A lone tryptophan sits on the helix that runs through this site on the medium/long-chain acyl-CoA thioesterase YigI from Planctomycetota. A strand lies beside the helix, and a charged loop follows it. The binder is an antibody Fv.

Target: MRIYDFLGIRVDSAGGRKARLRLPWRPELTQPLGYVHGGIIATLADAAAGWALFPEVERAEGCTTLQMQVNFLAPVVKTDMVAVAKIVRLGRTTALMDVEVKTGRTLCAKALVTYHIKR

Starting design: VH: QVQLQESGPGLVKPSETLSLTCTVSGGSINSGVEKWGWIRQPPGKGLEWIGSIFGGGTTRYNPSLKSRVTISVDTSKNQFSLKMNSMTAADTAVYYCARHNFDIGFFPFPNFPDYFDYWGQGTLVTVSS VL: QSALTQPPSVSGAPGQRVAISCTGSSANIGRKNSVHWYQQLPRTAPKLLIYGSNERPSGVPDRFSGSQSGTSASLVITGLQPEDEADYFCQSYDRSLGARVFGTGTKVTVL

In silico complex, binder last:
């Protein structure tokens, strides 16, 4: 995936209505004060939500993000991020995922992400 | 480089359950987005996909066999397994395990190319009294 | 009843070009599902030869090529070699069956 390669996002595991993704820290991911940009954290959360869903809808015509709410809870400074997503609800045409983004043991973001499933 | 090896009995009695295991080496079964599949080939005939499993546990089965098939993963042993109930002579075949390689062409689209890039050597299972 | 039909055999002399068809339907190849090809040498497991309709894995000679159009796909072998004598299978996904499906297989004989 082009955006994964550009940002350095890696999928550690997927399936069982869950996914674990990681993003190794790089200085290119930061805003001027040295914190990882909130948009990067949101991109990782959206990617994690997608991979919690994709194994469960393998042959759908497509999936797209409808809505994402992200709460940024702590700054990320020179540390790798891990996102863990799980399906909260899987309907026929919509799905809701819960995502936690952590550095080490610190929760740095919490997200709810809704996808549309085109069948 | 990933290697796969099938193990299990070569002879199964009619009506009994086939149990096969595939051991994966050269990579972790519970890493990335790979799927792990079972395919069979009756002697002198073509290939039939039986089913597949993600490392995280989600399964997909050939609908023609679904009522008789269970695929599972044991991450601690780096193995995945096939159980097939109610075996008959028609189930006599070489059974292969294989890895699905994924080319993620569209993010976040779930339309994965489903090709099998690494295969085990196969194990013949004969169903006979 | 096979979802993907191939000729049972094709033959050619060394150096010649042979083509193997894989005929599907609107439920599989005609939905623009990718077609993959496998080579199976006698008494061995299948080996991936072509994926994504026209891509070669590392180590597969460029005399092997694939294409897809409409409800059909084709594998072409140019410069036929004695070691190309094998069975060849196409593979795709069939939406009406809900399954990955393999073609009926083609034996290539080198004369």
């Amino acid at each position: 995936m082009r955006i994964y390669d550009f940002l350095g996002i890696r999928v550690d595991s997927a399936g069982g209505r869950k996914a674990r993704l990681r993003l190794p820290w790089r200085p290119e991911l930061t805003q001027p004060l040295g914190y990882v940009h909130g948009g990067i954290i949101a991109t990782l959360a959206d990617a994690a939500a997608g991979w919690a869903l994709f194994p469960e809808v393998e042959r759908a015509e497509g999936c797209t993000t409808l809505q994402m709410q992200v709460n940024f809870l702590a700054p990320v400074v020179k540390t790798d991020m891990v996102a863990v997503a799980k399906i909260v609800r899987l309907g026929r045409t919509t799905a809701l995922m819960d995502v936690e983004v952590k550095t080490g043991r610190t929760l740095c973001a919490k997200a709810l992400v809704t996808y549309h499933i085109k069948r | 480089q990933v290697q796969l090896q099938e193990s299990g009995p070569g002879l199964v009695k009619p009506s009994e359950t086939l149990s096969l295991t595939c051991t994966v080496s050269g990579g972790s079964i519970n890493s990335g987005v790979e799927k792990w599949g079972w395919i069979r080939q009756p002697p002198g005939k073509g290939l039939e996909w039986i089913g597949s499993i993600f490392g995280g546990g989600t399964t997909r089965y050939n609908p023609s066999l679904k009522s008789r098939v269970t695929i599972s993963v044991d991450t601690s042993k780096n193995q995945f397994s096939l159980k097939m109930n109610s075996m008959t002579a028609a189930d006599t075949a070489v059974y292969y395990c294989a890895r699905h390689n994924f080319d993620i062409g569209f993010f976040p689209f779930p339309n994965f190319p489903d090709y099998f890039d690494y295969w085990g050597q196969g194990t013949l299972v004969t169903v006979s009294s | 009843q096979s979802a993907l039909t191939q000729p049972p055999s094709v033959s050619g002399a060394p150096g010649q070009r042979v083509a193997i068809s894989c005929t599907g339907s609107s439920a599989n190849i005609g939905r623009k599902n990718s077609v993959h090809w496998y080579q199976q040498l006698p008494r061995t497991a299948p080996k991936l030869l072509i994926y994504g309709s026209n891509e070669r894995p590392s180590g597969v000679p460029d005399r092997f090529s694939g294409s897809q159009s409409g409800t059909s796909a084709s594998l072409v072998i140019t410069g036929l070699q004695p070691e190309d004598e094998a069975d060849y299978f196409c593979q795709s996904y069939d939406r009406s069956l809900g399954a990955r499906v393999f073609g009926t297989g083609t034996k290539v004989t080198v004369l």

All structures and binding effects here are computed, and none is measured. Numbering is sequential along each chain. Binder residues carry a VH or VL label, and all others are the target's. Each round edits the template, meaning the best design so far.

Round 1. Which is predicted to bind more strongly, VH F54L/F107V or the template?

Result: The template. VH Phe54 in CDR-H2 rests on Pro55, and VH Phe107 in CDR-H3 on Tyr4 and Ala47. Their smaller replacements only graze the target, so lost nonpolar packing probably explains the decline.

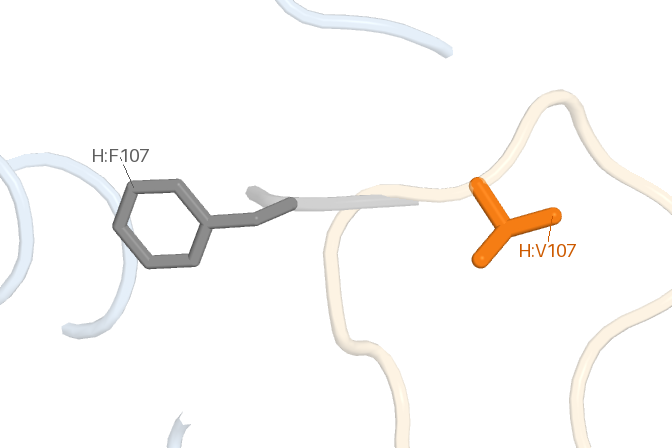
VH F107V, with the old binder laid onto the new pose, the old side chain gray and the new orange; target residues, blue in close-ups, are too distant to appear here. In every panel, a dashed line is a polar contact in that particular model; the text goes by what most predictions agree on, which may be fewer bonds.

Round 2. Does VH R60Y/N101G reduce predicted affinity?

Result: No, it rises greatly, and this becomes the template. In CDR-H2, VH Arg60 hydrogen-bonds to the Pro55 and Glu56 backbones and forms a salt bridge with Glu58. Tyrosine keeps the Pro55 bond and lies against Glu58, while VH Phe54 gains Ala14 and Trp51. VH position 101 in CDR-H3 has no steady contact either way, though glycine might help the loop settle. Either edit could account for the gain.

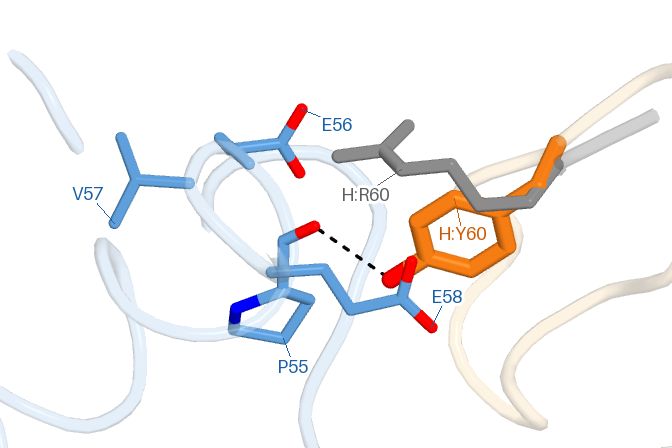
VH R60Y with target Pro55, Glu56, Val57 and Glu58.

Round 3. Is VH Y60R/F112Y a predicted improvement or a regression?

Result: Neither; it performs on par, and the template stays. The pose shifts, and VH Arg60 recovers its Glu58 salt bridge. In CDR-H3, VH Tyr112 gives up the phenylalanine's packing on Trp51 and target Phe54 but hydrogen-bonds to Glu58 and Arg59. The edits may offset each other, or VH Gly101 may supply much of the earlier gain.

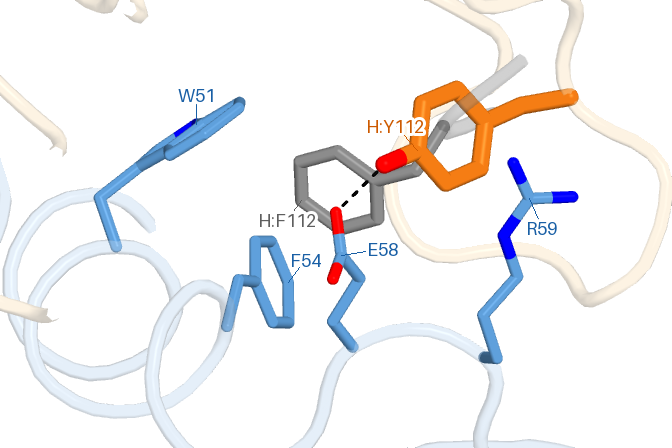
VH F112Y with target Trp51, Phe54, Glu58 and Arg59.

Round 4. What is expected to happen to binding with VH G57P/F106D?

Result: It increases, and both edits join the template. VH Gly57 in CDR-H2 only brushes Gly15 and Gly16, whereas proline makes a backbone hydrogen bond with Gly16. Its ring may hold the loop in a shape suited to that pairing. VH position 106 in CDR-H3 makes no steady contact before or after, but nearby VH Ile104 and VH Phe107 gain Trp51, so an indirect contribution is possible.

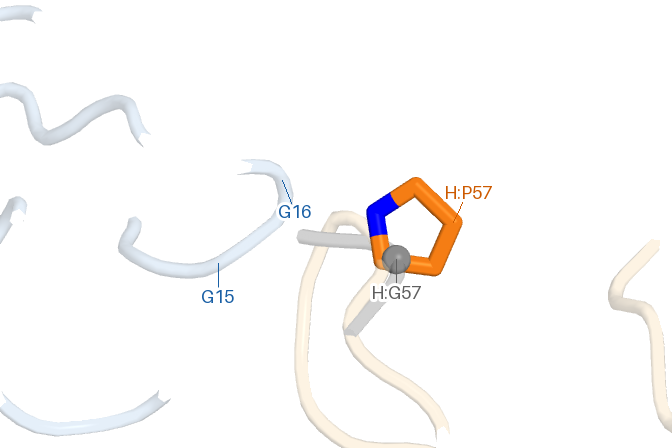
VH G57P with target Gly15 and Gly16.

Round 5. Is modelled binding lower or higher after VH V33G/I104E?

Result: Lower. VH Val33 in CDR-H1 covers Val11 and Ser13 on the strand, and VH Ile104 leans on Trp51. Glycine has no side chain to fill the space, and glutamate merely skims Met1. Both edits remove hydrophobic surface, the likely cost.

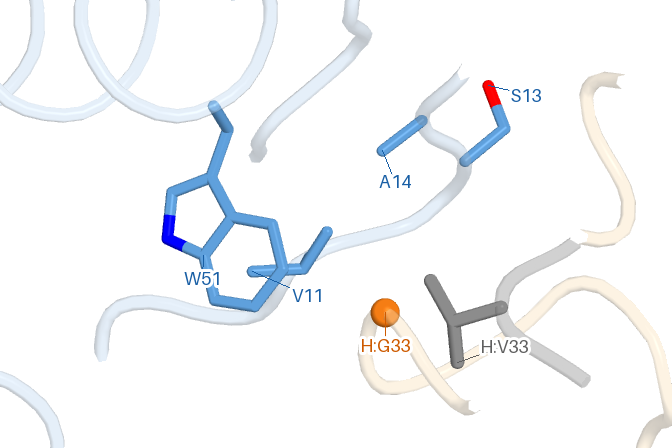
VH V33G with target Val11, Ser13, Ala14 and Trp51.

Round 6. Is the prediction for VH G55P/VL Y93H better, worse or a tie?

Result: Worse. VL Tyr93 in CDR-L3 lies against Arg59, a contact that histidine loses. VH position 55 in CDR-H2 hardly meets Ala14 with either residue, but the pose shifts and VH Gly32 loses its backbone bond to Ala14. Proline may distort this part of the loop, though the lost tyrosine could matter as much.

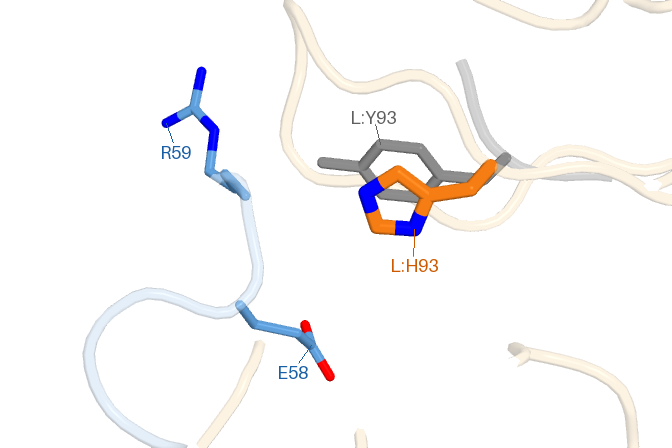
VL Y93H with target Glu58 and Arg59.

Round 7. Rank VH S31G/F112Y against the template: which has the stronger computed binding?

Result: The template. VH Phe112 now sits against Glu58 and Arg59, while tyrosine makes only glancing contacts, without the hydrogen bonds of round 3. Its hydroxyl may fit this pose poorly. VH position 31 in CDR-H1 stays marginal near Asp12, but adjacent VH Gly32 loses its Ala14 bond, perhaps through added flexibility.

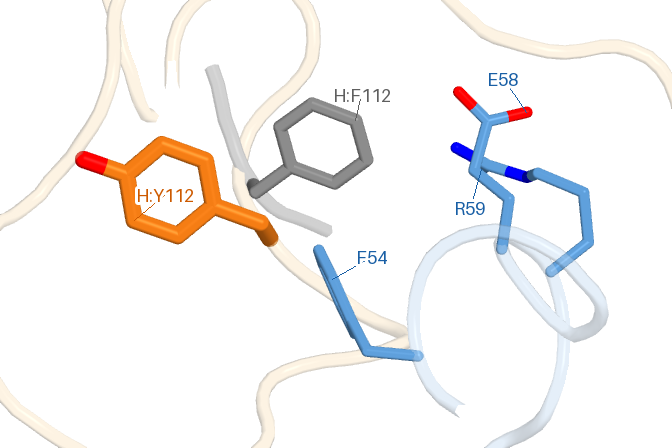
VH F112Y with target Phe54, Glu58 and Arg59.

Round 8. Does VH K35R/VL Y93D reduce affinity?

Result: Yes, predicted affinity falls. VH Lys35 in CDR-H1 forms a salt bridge with Glu58, whereas arginine finds no steady partner despite its equal charge. VL Asp93 replaces packing on Arg59 with a salt bridge to it. That new charge pair apparently cannot repay the losses.

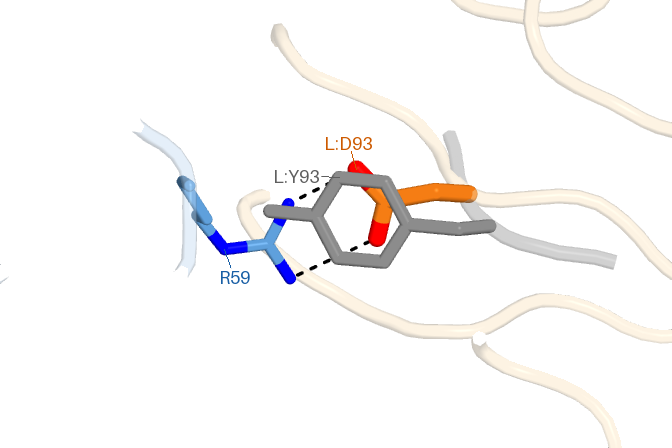
VL Y93D with target Arg59.

Round 9. Does VH P108Y/VL R100N bring an improvement or a regression?

Result: A predicted regression. VH Pro108 in CDR-H3 fits against target Phe54 and shares a backbone hydrogen bond with Arg59, and tyrosine keeps neither. In CDR-L3, VL Asn100 removes a like-charge approach to Arg59 but also a salt bridge to Glu58. VL Arg31 loses its bridge to Glu61 too, suggesting a wider loosening around the charged loop.

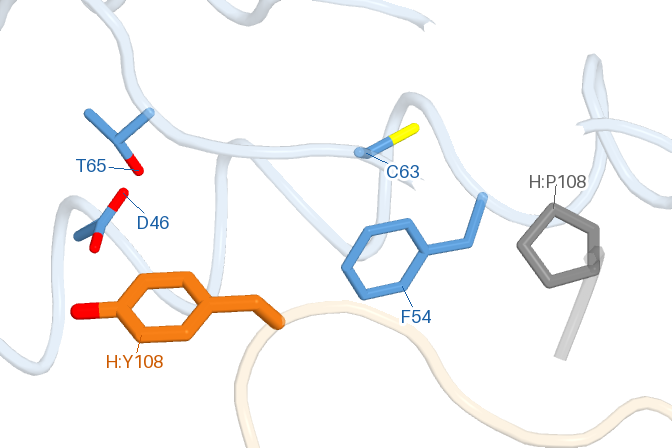
VH P108Y, with the old binder laid onto the new pose, beside target Asp46, Phe54, Cys63 and Thr65.

Round 10. Suppose VH Y60R/F112Y is introduced into the present template. What happens to binding?

Result: It is predicted to drop sharply. VH Arg60 bonds to the Pro55 and Glu56 backbones but neither packs against Glu58 nor bridges to it. VH Tyr112 leaves Glu58 and Arg59 for target Phe54. The same pair is neutral in round 3, so its effect depends on the background, which now includes VH G57P/F106D.

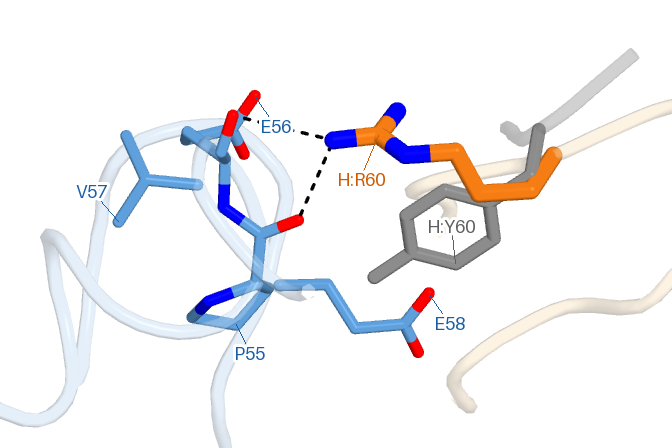
VH Y60R with target Pro55, Glu56, Val57 and Glu58.

Round 11. After VH T58A/Y60F, is computed binding lower or higher?

Result: Much lower. VH Thr58 in CDR-H2 hydrogen-bonds to Glu56 and the Gly16 backbone while nestling against Pro55 and Glu56; alanine scarcely reaches Pro55. VH Phe60 keeps the Glu58 packing but loses the Pro55 bond. The pose shifts, and two backbone bonds to Ala14 disappear. One or both deleted hydroxyls probably anchor the loop.

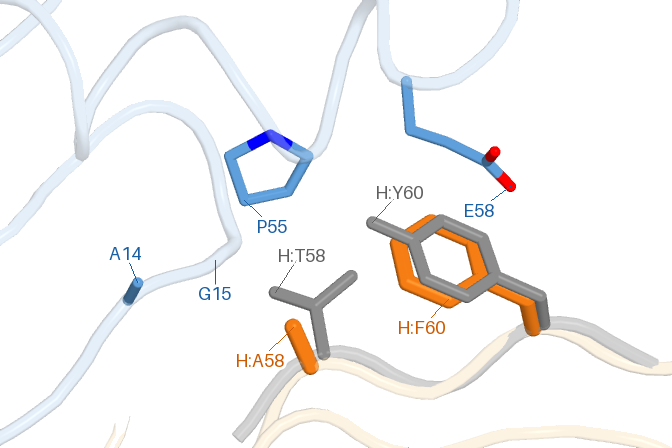
VH T58A/Y60F, with the old binder laid onto the new pose, beside target Ala14, Gly15, Pro55 and Glu58.

Round 12. Which label fits VH K35N/F107W: better, worse or tie?

Result: Far worse, by prediction. In the template, VH Lys35 pairs with Glu58, and VH Phe107 lies across target Trp51, Phe54, Pro55 and Glu58. Asparagine lacks the charge, and tryptophan may be too bulky. The variant cannot be placed reliably, however, so no contacts confirm either explanation.

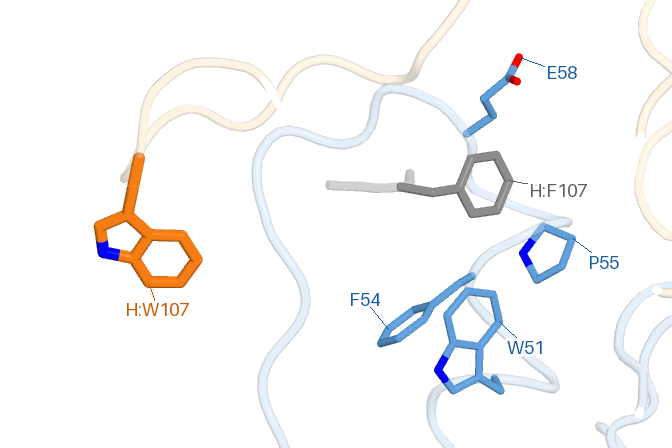
VH F107W, with the variant laid onto the earlier design's pose, beside target Trp51, Phe54, Pro55 and Glu58.

Round 13. Between VH K35R/F112Y and the template, which is expected to bind more strongly?

Result: The template. VH Arg35 keeps the Glu58 salt bridge this time. VH Tyr112 retains Glu58 and exchanges Arg59 for Trp51 and target Phe54, while packing on Ser13 and Glu61 is lost elsewhere. These mixed changes do not clearly explain the decline.

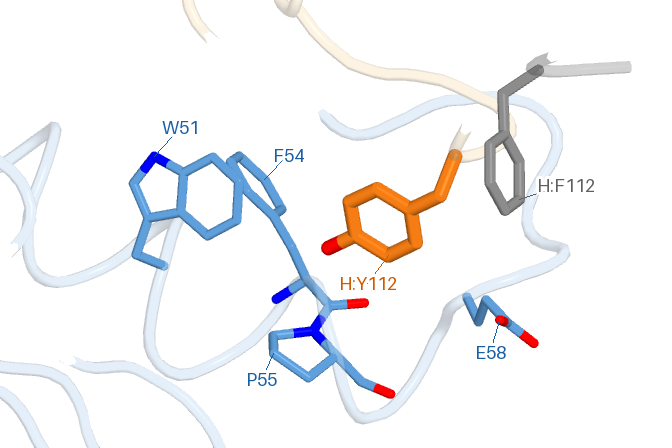
VH F112Y, with the old binder laid onto the new pose, beside target Trp51, Phe54, Pro55 and Glu58.

Round 14. Does VH G32K/VL Y93Q lower affinity?

Result: Yes, modelled affinity decreases. VH Lys32 in CDR-H1 preserves the glycine's backbone bond to Ala14 and adds contact with Ser13. VL Gln93 loses Arg59 and only brushes Glu58, and the salt bridge from VH Asp114 to Arg59 also goes. A looser hold on Arg59 is a plausible cause.

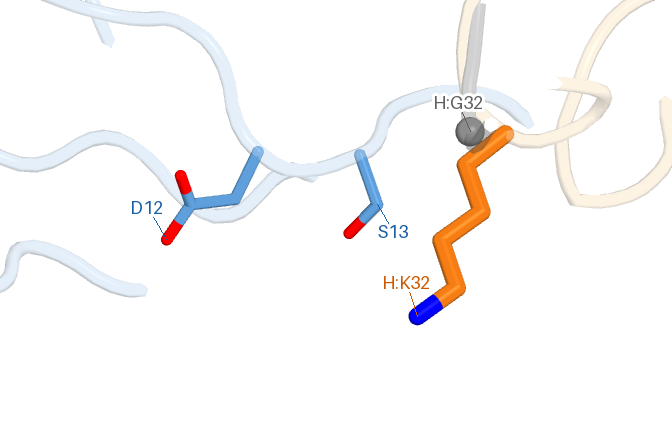
VH G32K with target Asp12 and Ser13.

Round 15. Is predicted binding lower or higher with VH P57G/Y60R?

Result: Much lower. VH Gly57 loses the backbone bond to Gly16, and VH Arg60 trades packing on Glu58 for a salt bridge. The pose shifts, and packing contacts with Ser13, Ala14 and Trp51 are lost as others form. VH Gly101 and VH Asp106 remain, so VH Pro57, VH Tyr60 or both appear to matter in their own right.

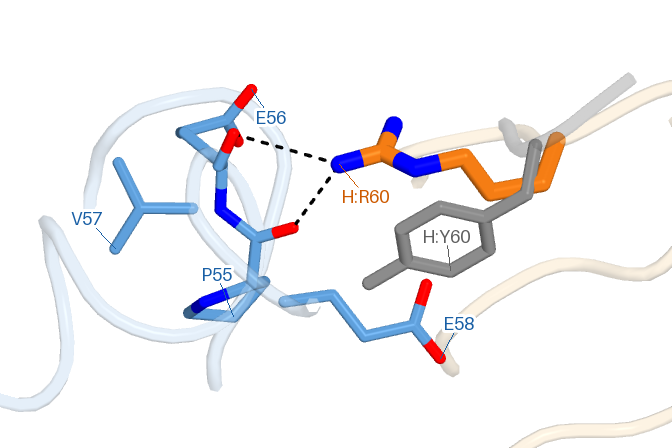
VH Y60R with target Pro55, Glu56, Val57 and Glu58.

The best design is the template from round 4, carrying VH G57P/R60Y/N101G/F106D. It is predicted to bind far better than the start, and its interface is modelled with confidence.

Final design: VH: QVQLQESGPGLVKPSETLSLTCTVSGGSINSGVEKWGWIRQPPGKGLEWIGSIFGGPTTYYNPSLKSRVTISVDTSKNQFSLKMNSMTAADTAVYYCARHGFDIGDFPFPNFPDYFDYWGQGTLVTVSS VL: QSALTQPPSVSGAPGQRVAISCTGSSANIGRKNSVHWYQQLPRTAPKLLIYGSNERPSGVPDRFSGSQSGTSASLVITGLQPEDEADYFCQSYDRSLGARVFGTGTKVTVL

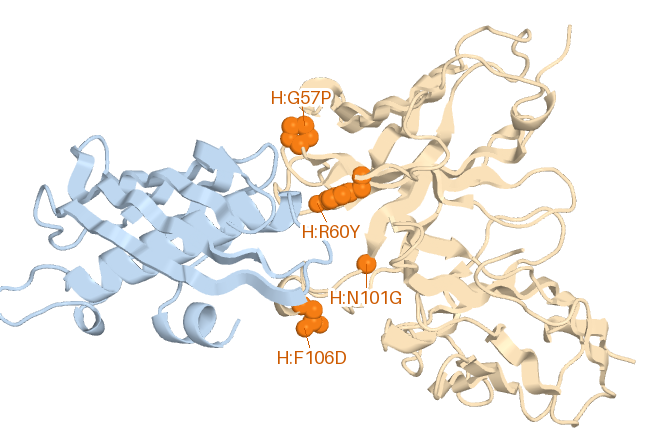
The whole final complex, with the target pale blue, the binder pale orange and the side chains that differ from the start as orange spheres.

What does this target want from a binder? Because the edits come in pairs, preferences at single positions are inferences. Along the strand and its adjoining loop, the predictions favor backbone pairing, from VH Gly32 and VH Gly56 to Ala14 and from VH Pro57 to Gly16. At the helix end, they favor hydroxyl-bearing VH Thr58 and VH Tyr60. Hydrophobic side chains at VH 33, 54, 104 and 107 cover the strand and the helix face around Trp51, with VH Pro108 against target Phe54.

At the charged loop, the predictions favor both charge and packing: VH Lys35 and VL Arg100 for Glu58, VL Arg31 and VL Arg95 for nearby Glu61, and the rings of VH Phe112 and VL Tyr93 against Arg59. On this template, they disfavor variants that shrink the hydrophobic contacts, strip the CDR-H2 hydroxyls, replace VH Lys35 or VL Tyr93, or put arginine at VH 60 or tyrosine at VH 112.